# Tuning a minibinder against a DUF433 protein

The target is a DUF433 domain-containing protein from a Chloroflexota bacterium.

Target sequence: MGGPTGHPYIIRNSRMHHGEPTIDGSSITVRTVIERTRLGDTPEQIVEAYPVLTLAQVHDALAYYYDHPGEIEEYIQENREALWRMKQQLDTVVIATLHP

Its site combines a long helix, presenting Leu83, Met86, Leu90 and several charged residues, with a shorter helix around Thr32 and loops bearing His17, His18 and Glu20.

Starting binder, 94 residues: MEEEELSEEERKEKIEEIIESLEKLIEKLKELQKIHGDPNMEDFSKLIIEFAKKHPEEAKEIVDIVEKKSFFPSYDEILKVIENQIERLREELQ

All structures and binding outcomes here are computer predictions, not measurements. Each variant is built on the incumbent, the best design so far, and compared with it. Substitutions are always in the binder, and target residues are marked as such.

## Ile35Leu, Ala59Ile, Ser70Met

Should leucine in place of Ile35, isoleucine in place of Ala59 and methionine in place of Ser70 be adopted, the target is predicted to be held more weakly. Positions 35 and 59 lose their faint contacts. Met70 adds a backbone hydrogen bond to target Arg80, but His36 stops packing against target His18. The starting design stays the incumbent.

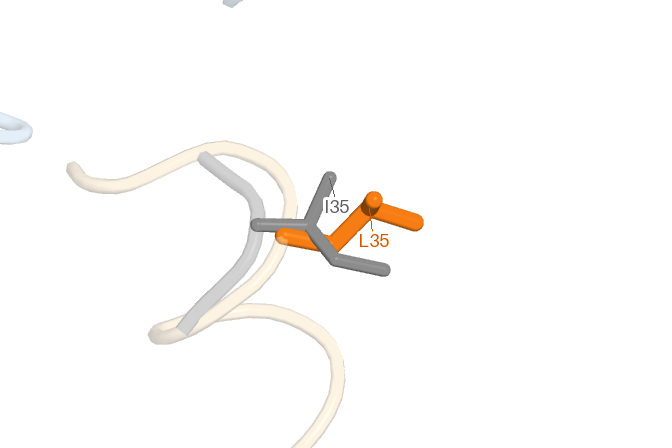
Leucine in place of Ile35, with no target residue near enough to draw; close-ups show old side chains gray, new ones orange and target residues blue. In every panel, a dashed line is a polar contact in that particular model; the discussion ignores those that don't recur across predictions.

## His36Gln, Asp38Lys, Ile49Met

With glutamine in place of His36, lysine in place of Asp38 and methionine in place of Ile49, predicted affinity decreases sharply. His36 hydrogen-bonds to target His17 in the incumbent, and Asp38 lies nearby. The variant cannot be placed reliably, so charge reversal at 38 is only a suspect.

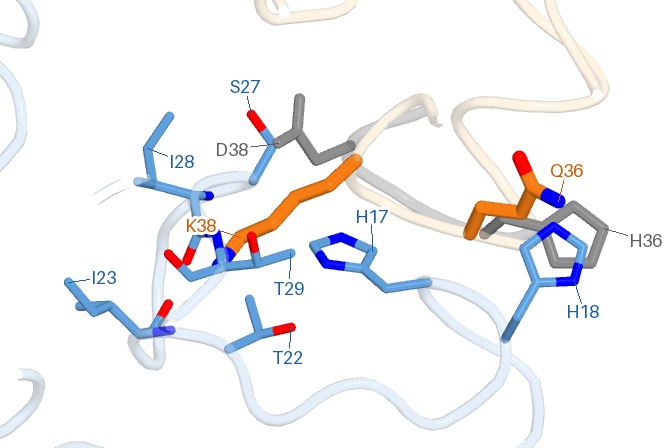
Gln36 and Lys38, overlaid on the earlier pose, near target His17, His18 and Ser27.

## Gly37Leu, Glu42Met, Val63Phe

The predicted effect of leucine in place of Gly37, methionine in place of Glu42 and phenylalanine in place of Val63 is strongly unfavorable. No trustworthy pose emerges. Val63 normally nestles against target Met86 and Leu90, where an aromatic ring may be too bulky, though the other substitutions could be responsible.

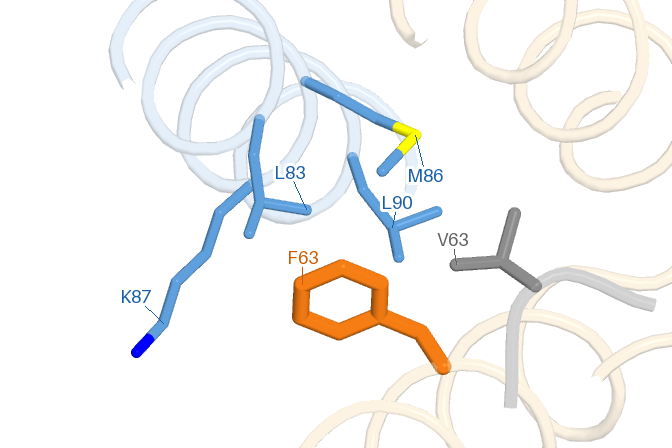
Phe63 with target Leu83, Met86, Lys87 and Leu90.

## His36Ala, Gly37Tyr, Lys53Gln

The binder takes alanine in place of His36, tyrosine in place of Gly37 and glutamine in place of Lys53, and its predicted affinity falls. Tyr37 gains packing against target Ser27 and Ile28, but position 36 gives up its hydrogen bond to target His17. Gln53 remains peripheral.

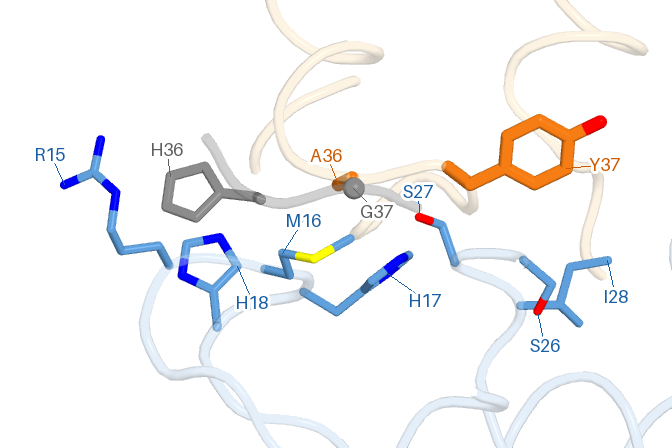
Ala36 and Tyr37 with target His17, His18, Ser27 and Ile28.

## His36Tyr, Gly37Ser, Ile49Val

The model says tyrosine in place of His36, serine in place of Gly37 and valine in place of Ile49 greatly weaken the interface. The binder's position becomes uncertain. Losing glycine may restrict the loop, and valine may reach target Leu90 less well than isoleucine.

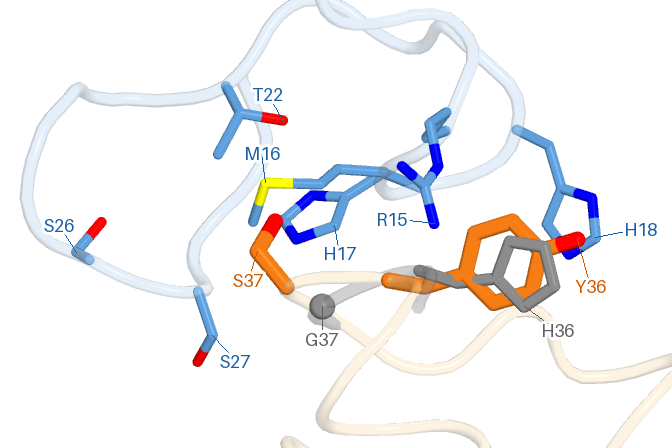
Tyr36 and Ser37, overlaid on the earlier pose, near target His17, His18 and Ser27.

## Met41Arg, Ser45His, Glu57Pro

The computed outcome of arginine in place of Met41, histidine in place of Ser45 and proline in place of Glu57 is a loss of binding. Met41 packs against target Asn79, Ala82 and Leu83, a largely nonpolar patch that charged arginine abandons. His45 adds target Ala82, while Pro57 loses target Leu98.

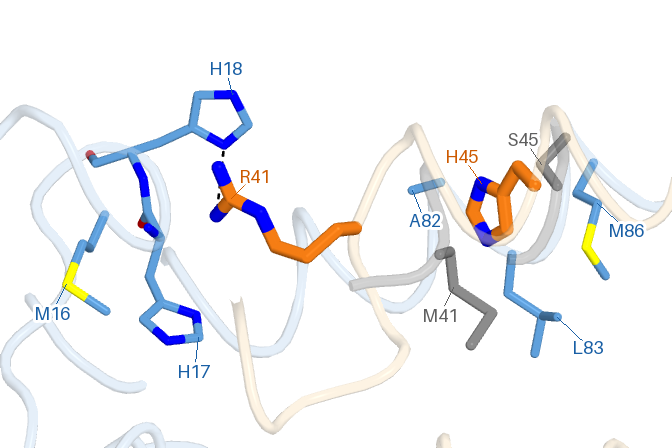
Arg41 and His45 with target His18, Ala82, Leu83 and Met86.

## Asp38Glu, Ile49Phe, Ala52Met

Should glutamate in place of Asp38, phenylalanine in place of Ile49 and methionine in place of Ala52 be adopted, a looser hold is expected. The longer Glu38 hydrogen-bonds to target Tyr50. Met52 takes over target Leu90 from position 49, while Pro56 loses target Val94, perhaps because the added bulk disturbs the helices' fit.

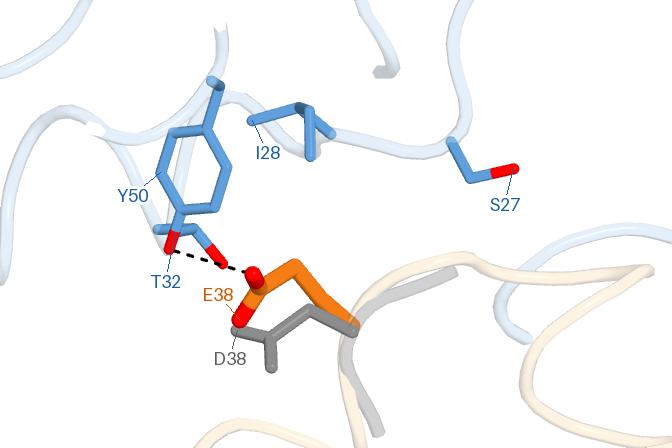
Glu38 with target Ser27, Ile28, Thr32 and Tyr50.

## Asp38Asn, Phe44Lys, Phe71Val

With asparagine in place of Asp38, lysine in place of Phe44 and valine in place of Phe71, predicted affinity decreases. Asn38 gains a backbone hydrogen bond to target His17. However, Lys44 leaves target Met86 and Val71 only grazes target Leu39, so lost hydrophobic cover is a plausible cause.

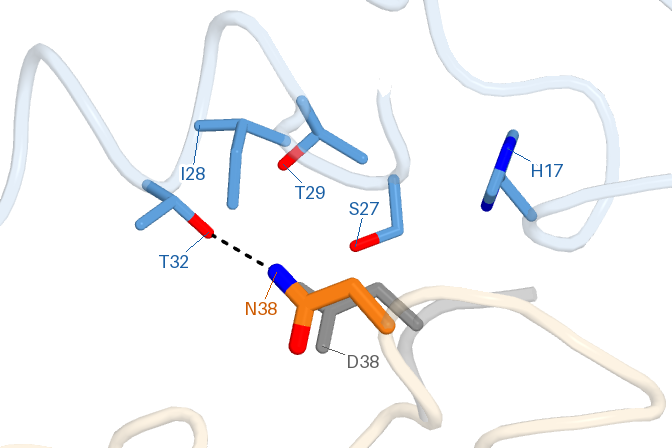
Asn38 with target His17, Thr29 and Thr32.

## Asp43Val, Ala52Asn, Glu57His

The modelled effect of valine in place of Asp43, asparagine in place of Ala52 and histidine in place of Glu57 is unfavorable. The pose is too uncertain to read, although valine's side chain cannot reproduce Asp43's hydrogen bond to target His18.

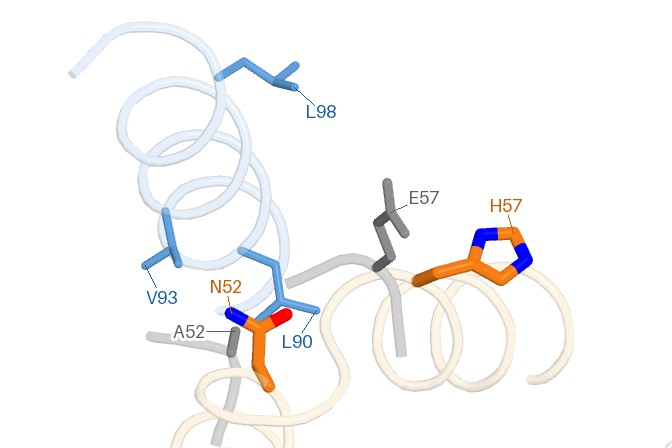
Asn52 and His57 with target Leu90, Val93 and Leu98.

## Asn40Ile, Asp43Ile, Glu67Ile

The binder receives isoleucine in place of Asn40, Asp43 and Glu67, and its expected affinity falls. Ile67 packs against target Leu83 and Lys87 but forfeits the salt bridge to that lysine. Ile40 and Ile43 make no lasting contact, and the hydrogen bond to target His18 disappears. These spots appear to prefer polar partners.

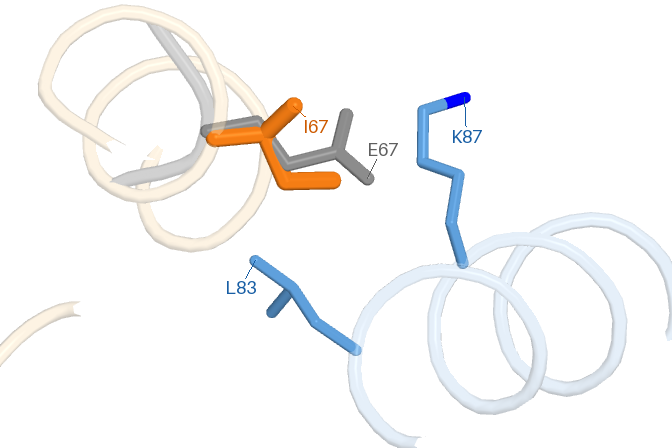
Ile67 with target Leu83 and Lys87.

## Ala52Leu

The model says leucine in place of Ala52 weakens the interface. Alanine sits just within reach of target Leu90, Val93 and Thr97, whereas leucine yields no dependable pose. Its branched side chain may fit poorly here.

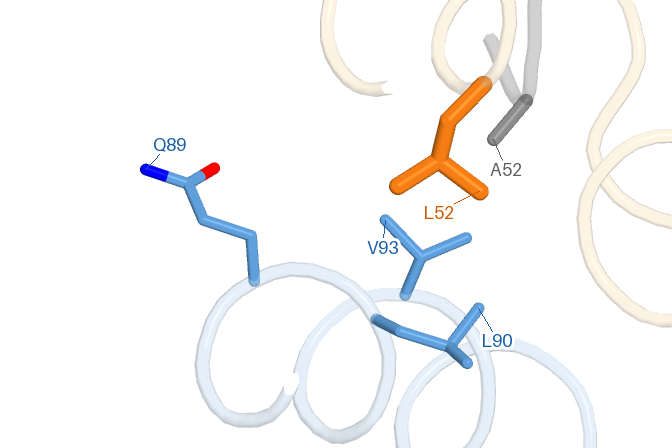
Leu52 with target Gln89, Leu90 and Val93.

## Ile35Met, Ala52Gly, Pro56Arg

The predicted outcome of methionine in place of Ile35, glycine in place of Ala52 and arginine in place of Pro56 is a loss of binding. Placement is again unreliable. Glycine may loosen the binder's second helix, and arginine seems ill suited to Pro56's seat against target Val94, Thr97 and Leu98.

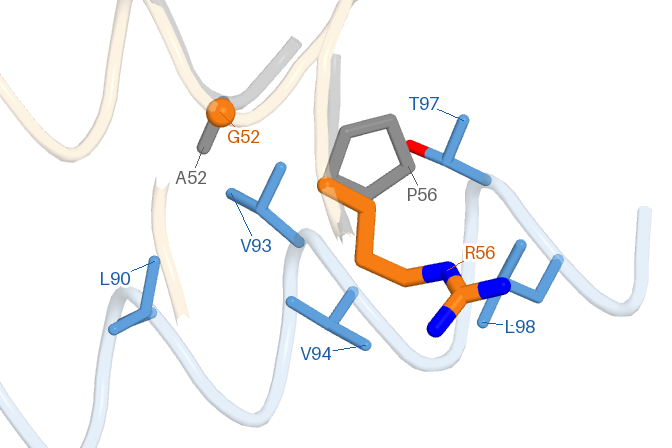
Gly52 and Arg56, overlaid on the earlier pose, near target Leu90, Val94 and Leu98.

## His36Gln

Should glutamine in place of His36 be adopted alone, the target is predicted to be held more tightly. Gln36 trades its predecessor's hydrogen bond for packing against target His17. Its neighbors gain hydrogen bonds, Gly37 to target Ser27 and Asp38 to target His17, suggesting that flexible glutamine lets the loop settle. This becomes the incumbent.

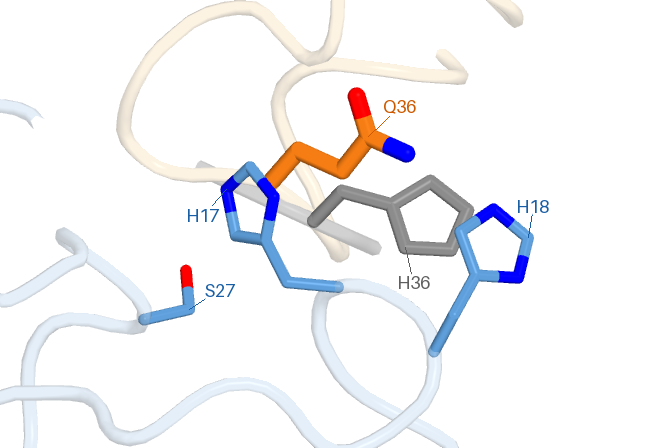
Gln36 with target His17, His18 and Ser27.

## Glu42Lys, Ile49Met, Asp76Glu

With lysine in place of Glu42, methionine in place of Ile49 and glutamate in place of Asp76, predicted affinity increases. Position 42 switches its salt bridge from target Arg85 to target Glu78, and Asn40 gains hydrogen bonds to target His17 and Glu20. Met49 keeps isoleucine's partners, while Glu76 stays off the interface.

All three carry forward. With Gln36 and Met49 now accommodated, Lys38 looks the likelier culprit in the earlier variant containing them.

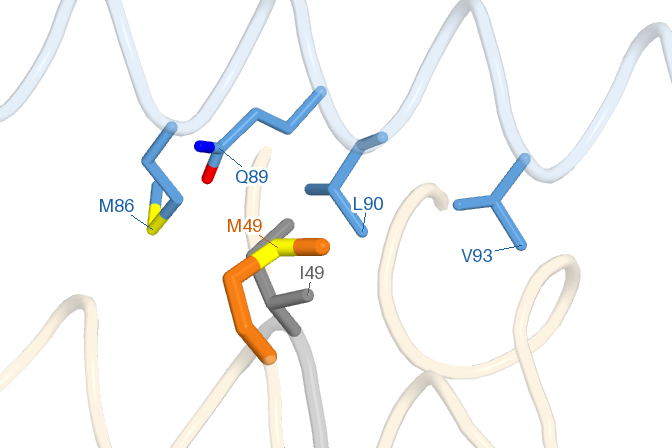
Met49 with target Met86, Gln89, Leu90 and Val93.

## Tyr75Ser

The computed effect of serine in place of Tyr75 is unfavorable. Neither residue steadily contacts the target, yet the pose shifts, and Gly37 loses its bonds to target Ser27 as others form nearby. Tyrosine may support the binder's own fold.

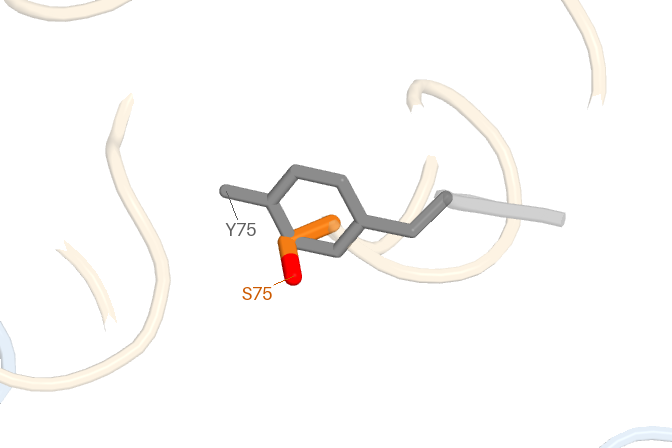
Serine in place of Tyr75, with no target residue near enough to draw.

## Asp38Met, Ile48Val, Glu67Asp

The binder takes methionine in place of Asp38, valine in place of Ile48 and aspartate in place of Glu67, and its predicted affinity rises. Met38 exchanges most of aspartate's hydrogen bonds for packing along target Thr32, Glu35 and Arg36, while Pro39 gains backbone bonds to target Arg31 and Asn79.

Asp67 bridges target Arg80 as well as Lys87. Val48 keeps target Met86 but loses Leu90. The three enter the incumbent together, their separate contributions unresolved.

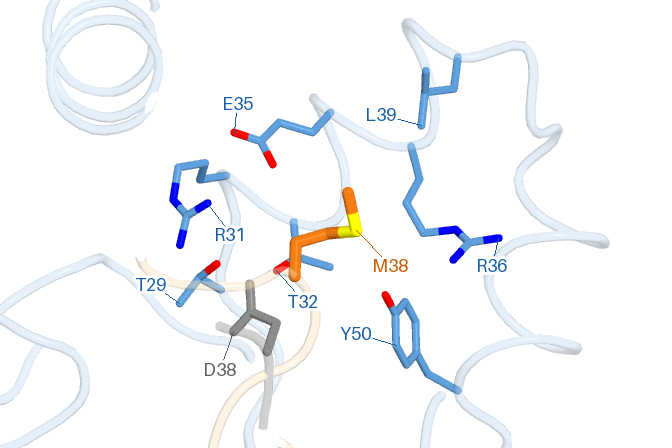
Met38 with target Thr32, Glu35 and Arg36.

## Ile35Glu, Phe72Asn, Glu76Asp

The model says glutamate in place of Ile35, asparagine in place of Phe72 and aspartate in place of Glu76 greatly weaken the interface. Phe72 lies among target Glu35, Arg38, Leu39, Ile76 and Arg80. Asn72 adds hydrogen bonds but loses packing against Arg38, Leu39 and Ile76. This probably matters most, since the other two positions have little target contact.

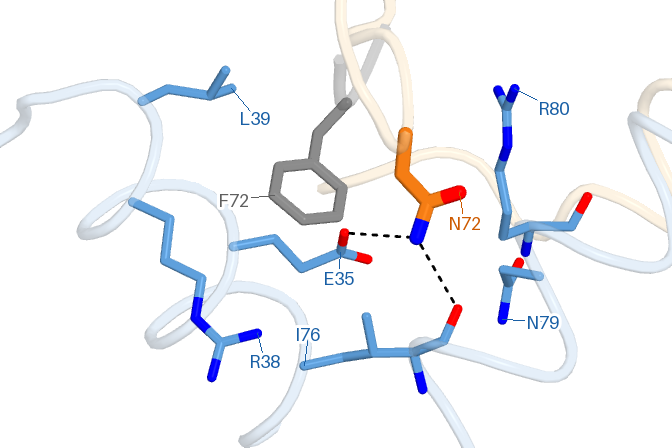
Asn72 with target Glu35, Leu39, Ile76 and Arg80.

## Asn40Asp

The predicted outcome of aspartate in place of Asn40 is a large loss of binding. Asparagine packs against target His18. Aspartate hydrogen-bonds to it but brings negative charge close to target Glu20, and repulsion probably outweighs the new bond.

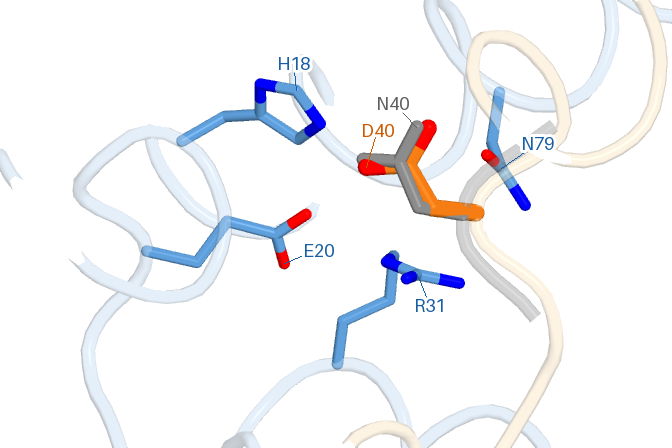
Asp40 with target His18, Glu20, Arg31 and Asn79.

## What the target wants

The best design carries Gln36, Met38, Lys42, Val48, Met49, Asp67 and Glu76. It has a confidently modelled interface and is predicted to bind far better than the start.

Final sequence: MEEEELSEEERKEKIEEIIESLEKLIEKLKELQKIQGMPNMKDFSKLVMEFAKKHPEEAKEIVDIVDKKSFFPSYEEILKVIENQIERLREELQ

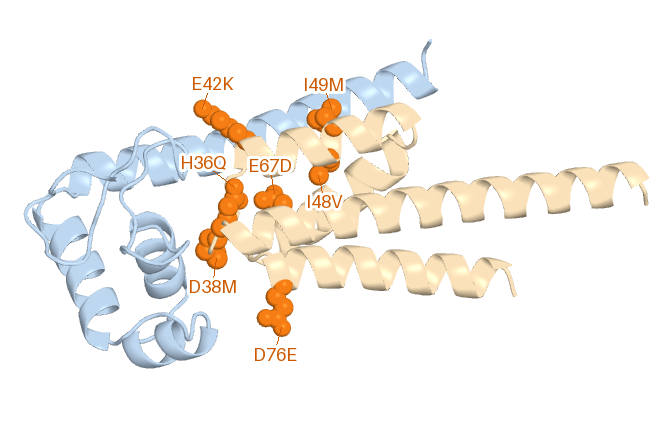
The final complex, target pale blue and binder pale orange, with substituted side chains as orange spheres.

The predictions favor nonpolar cover along the target's long helix: binder Met41 against Ala82 and Leu83, Phe44 and Val48 against Met86, and Met49 and Val63 against Met86 and Leu90. Binder Phe72 supplies a large hydrophobic ring beside target Leu39 and Ile76, and Met38 lies along the shorter helix.

Around this core, they favor matched polar groups: binder Asp67 with target Arg80 and Lys87, binder Lys60 with target Asp91, and binder Asp43 with target His18. The binder's loop fares best with glutamine at 36, glycine at 37 and neutral asparagine at 40.

Single substitutions argue against negative charge at 40, leucine at 52 and serine at 75. Combined ones caution, less firmly, against charged or polar replacements at 41, 44 and 72. Extra hydrogen bonds do not reliably improve predicted binding when they come with lost packing or a like charge nearby.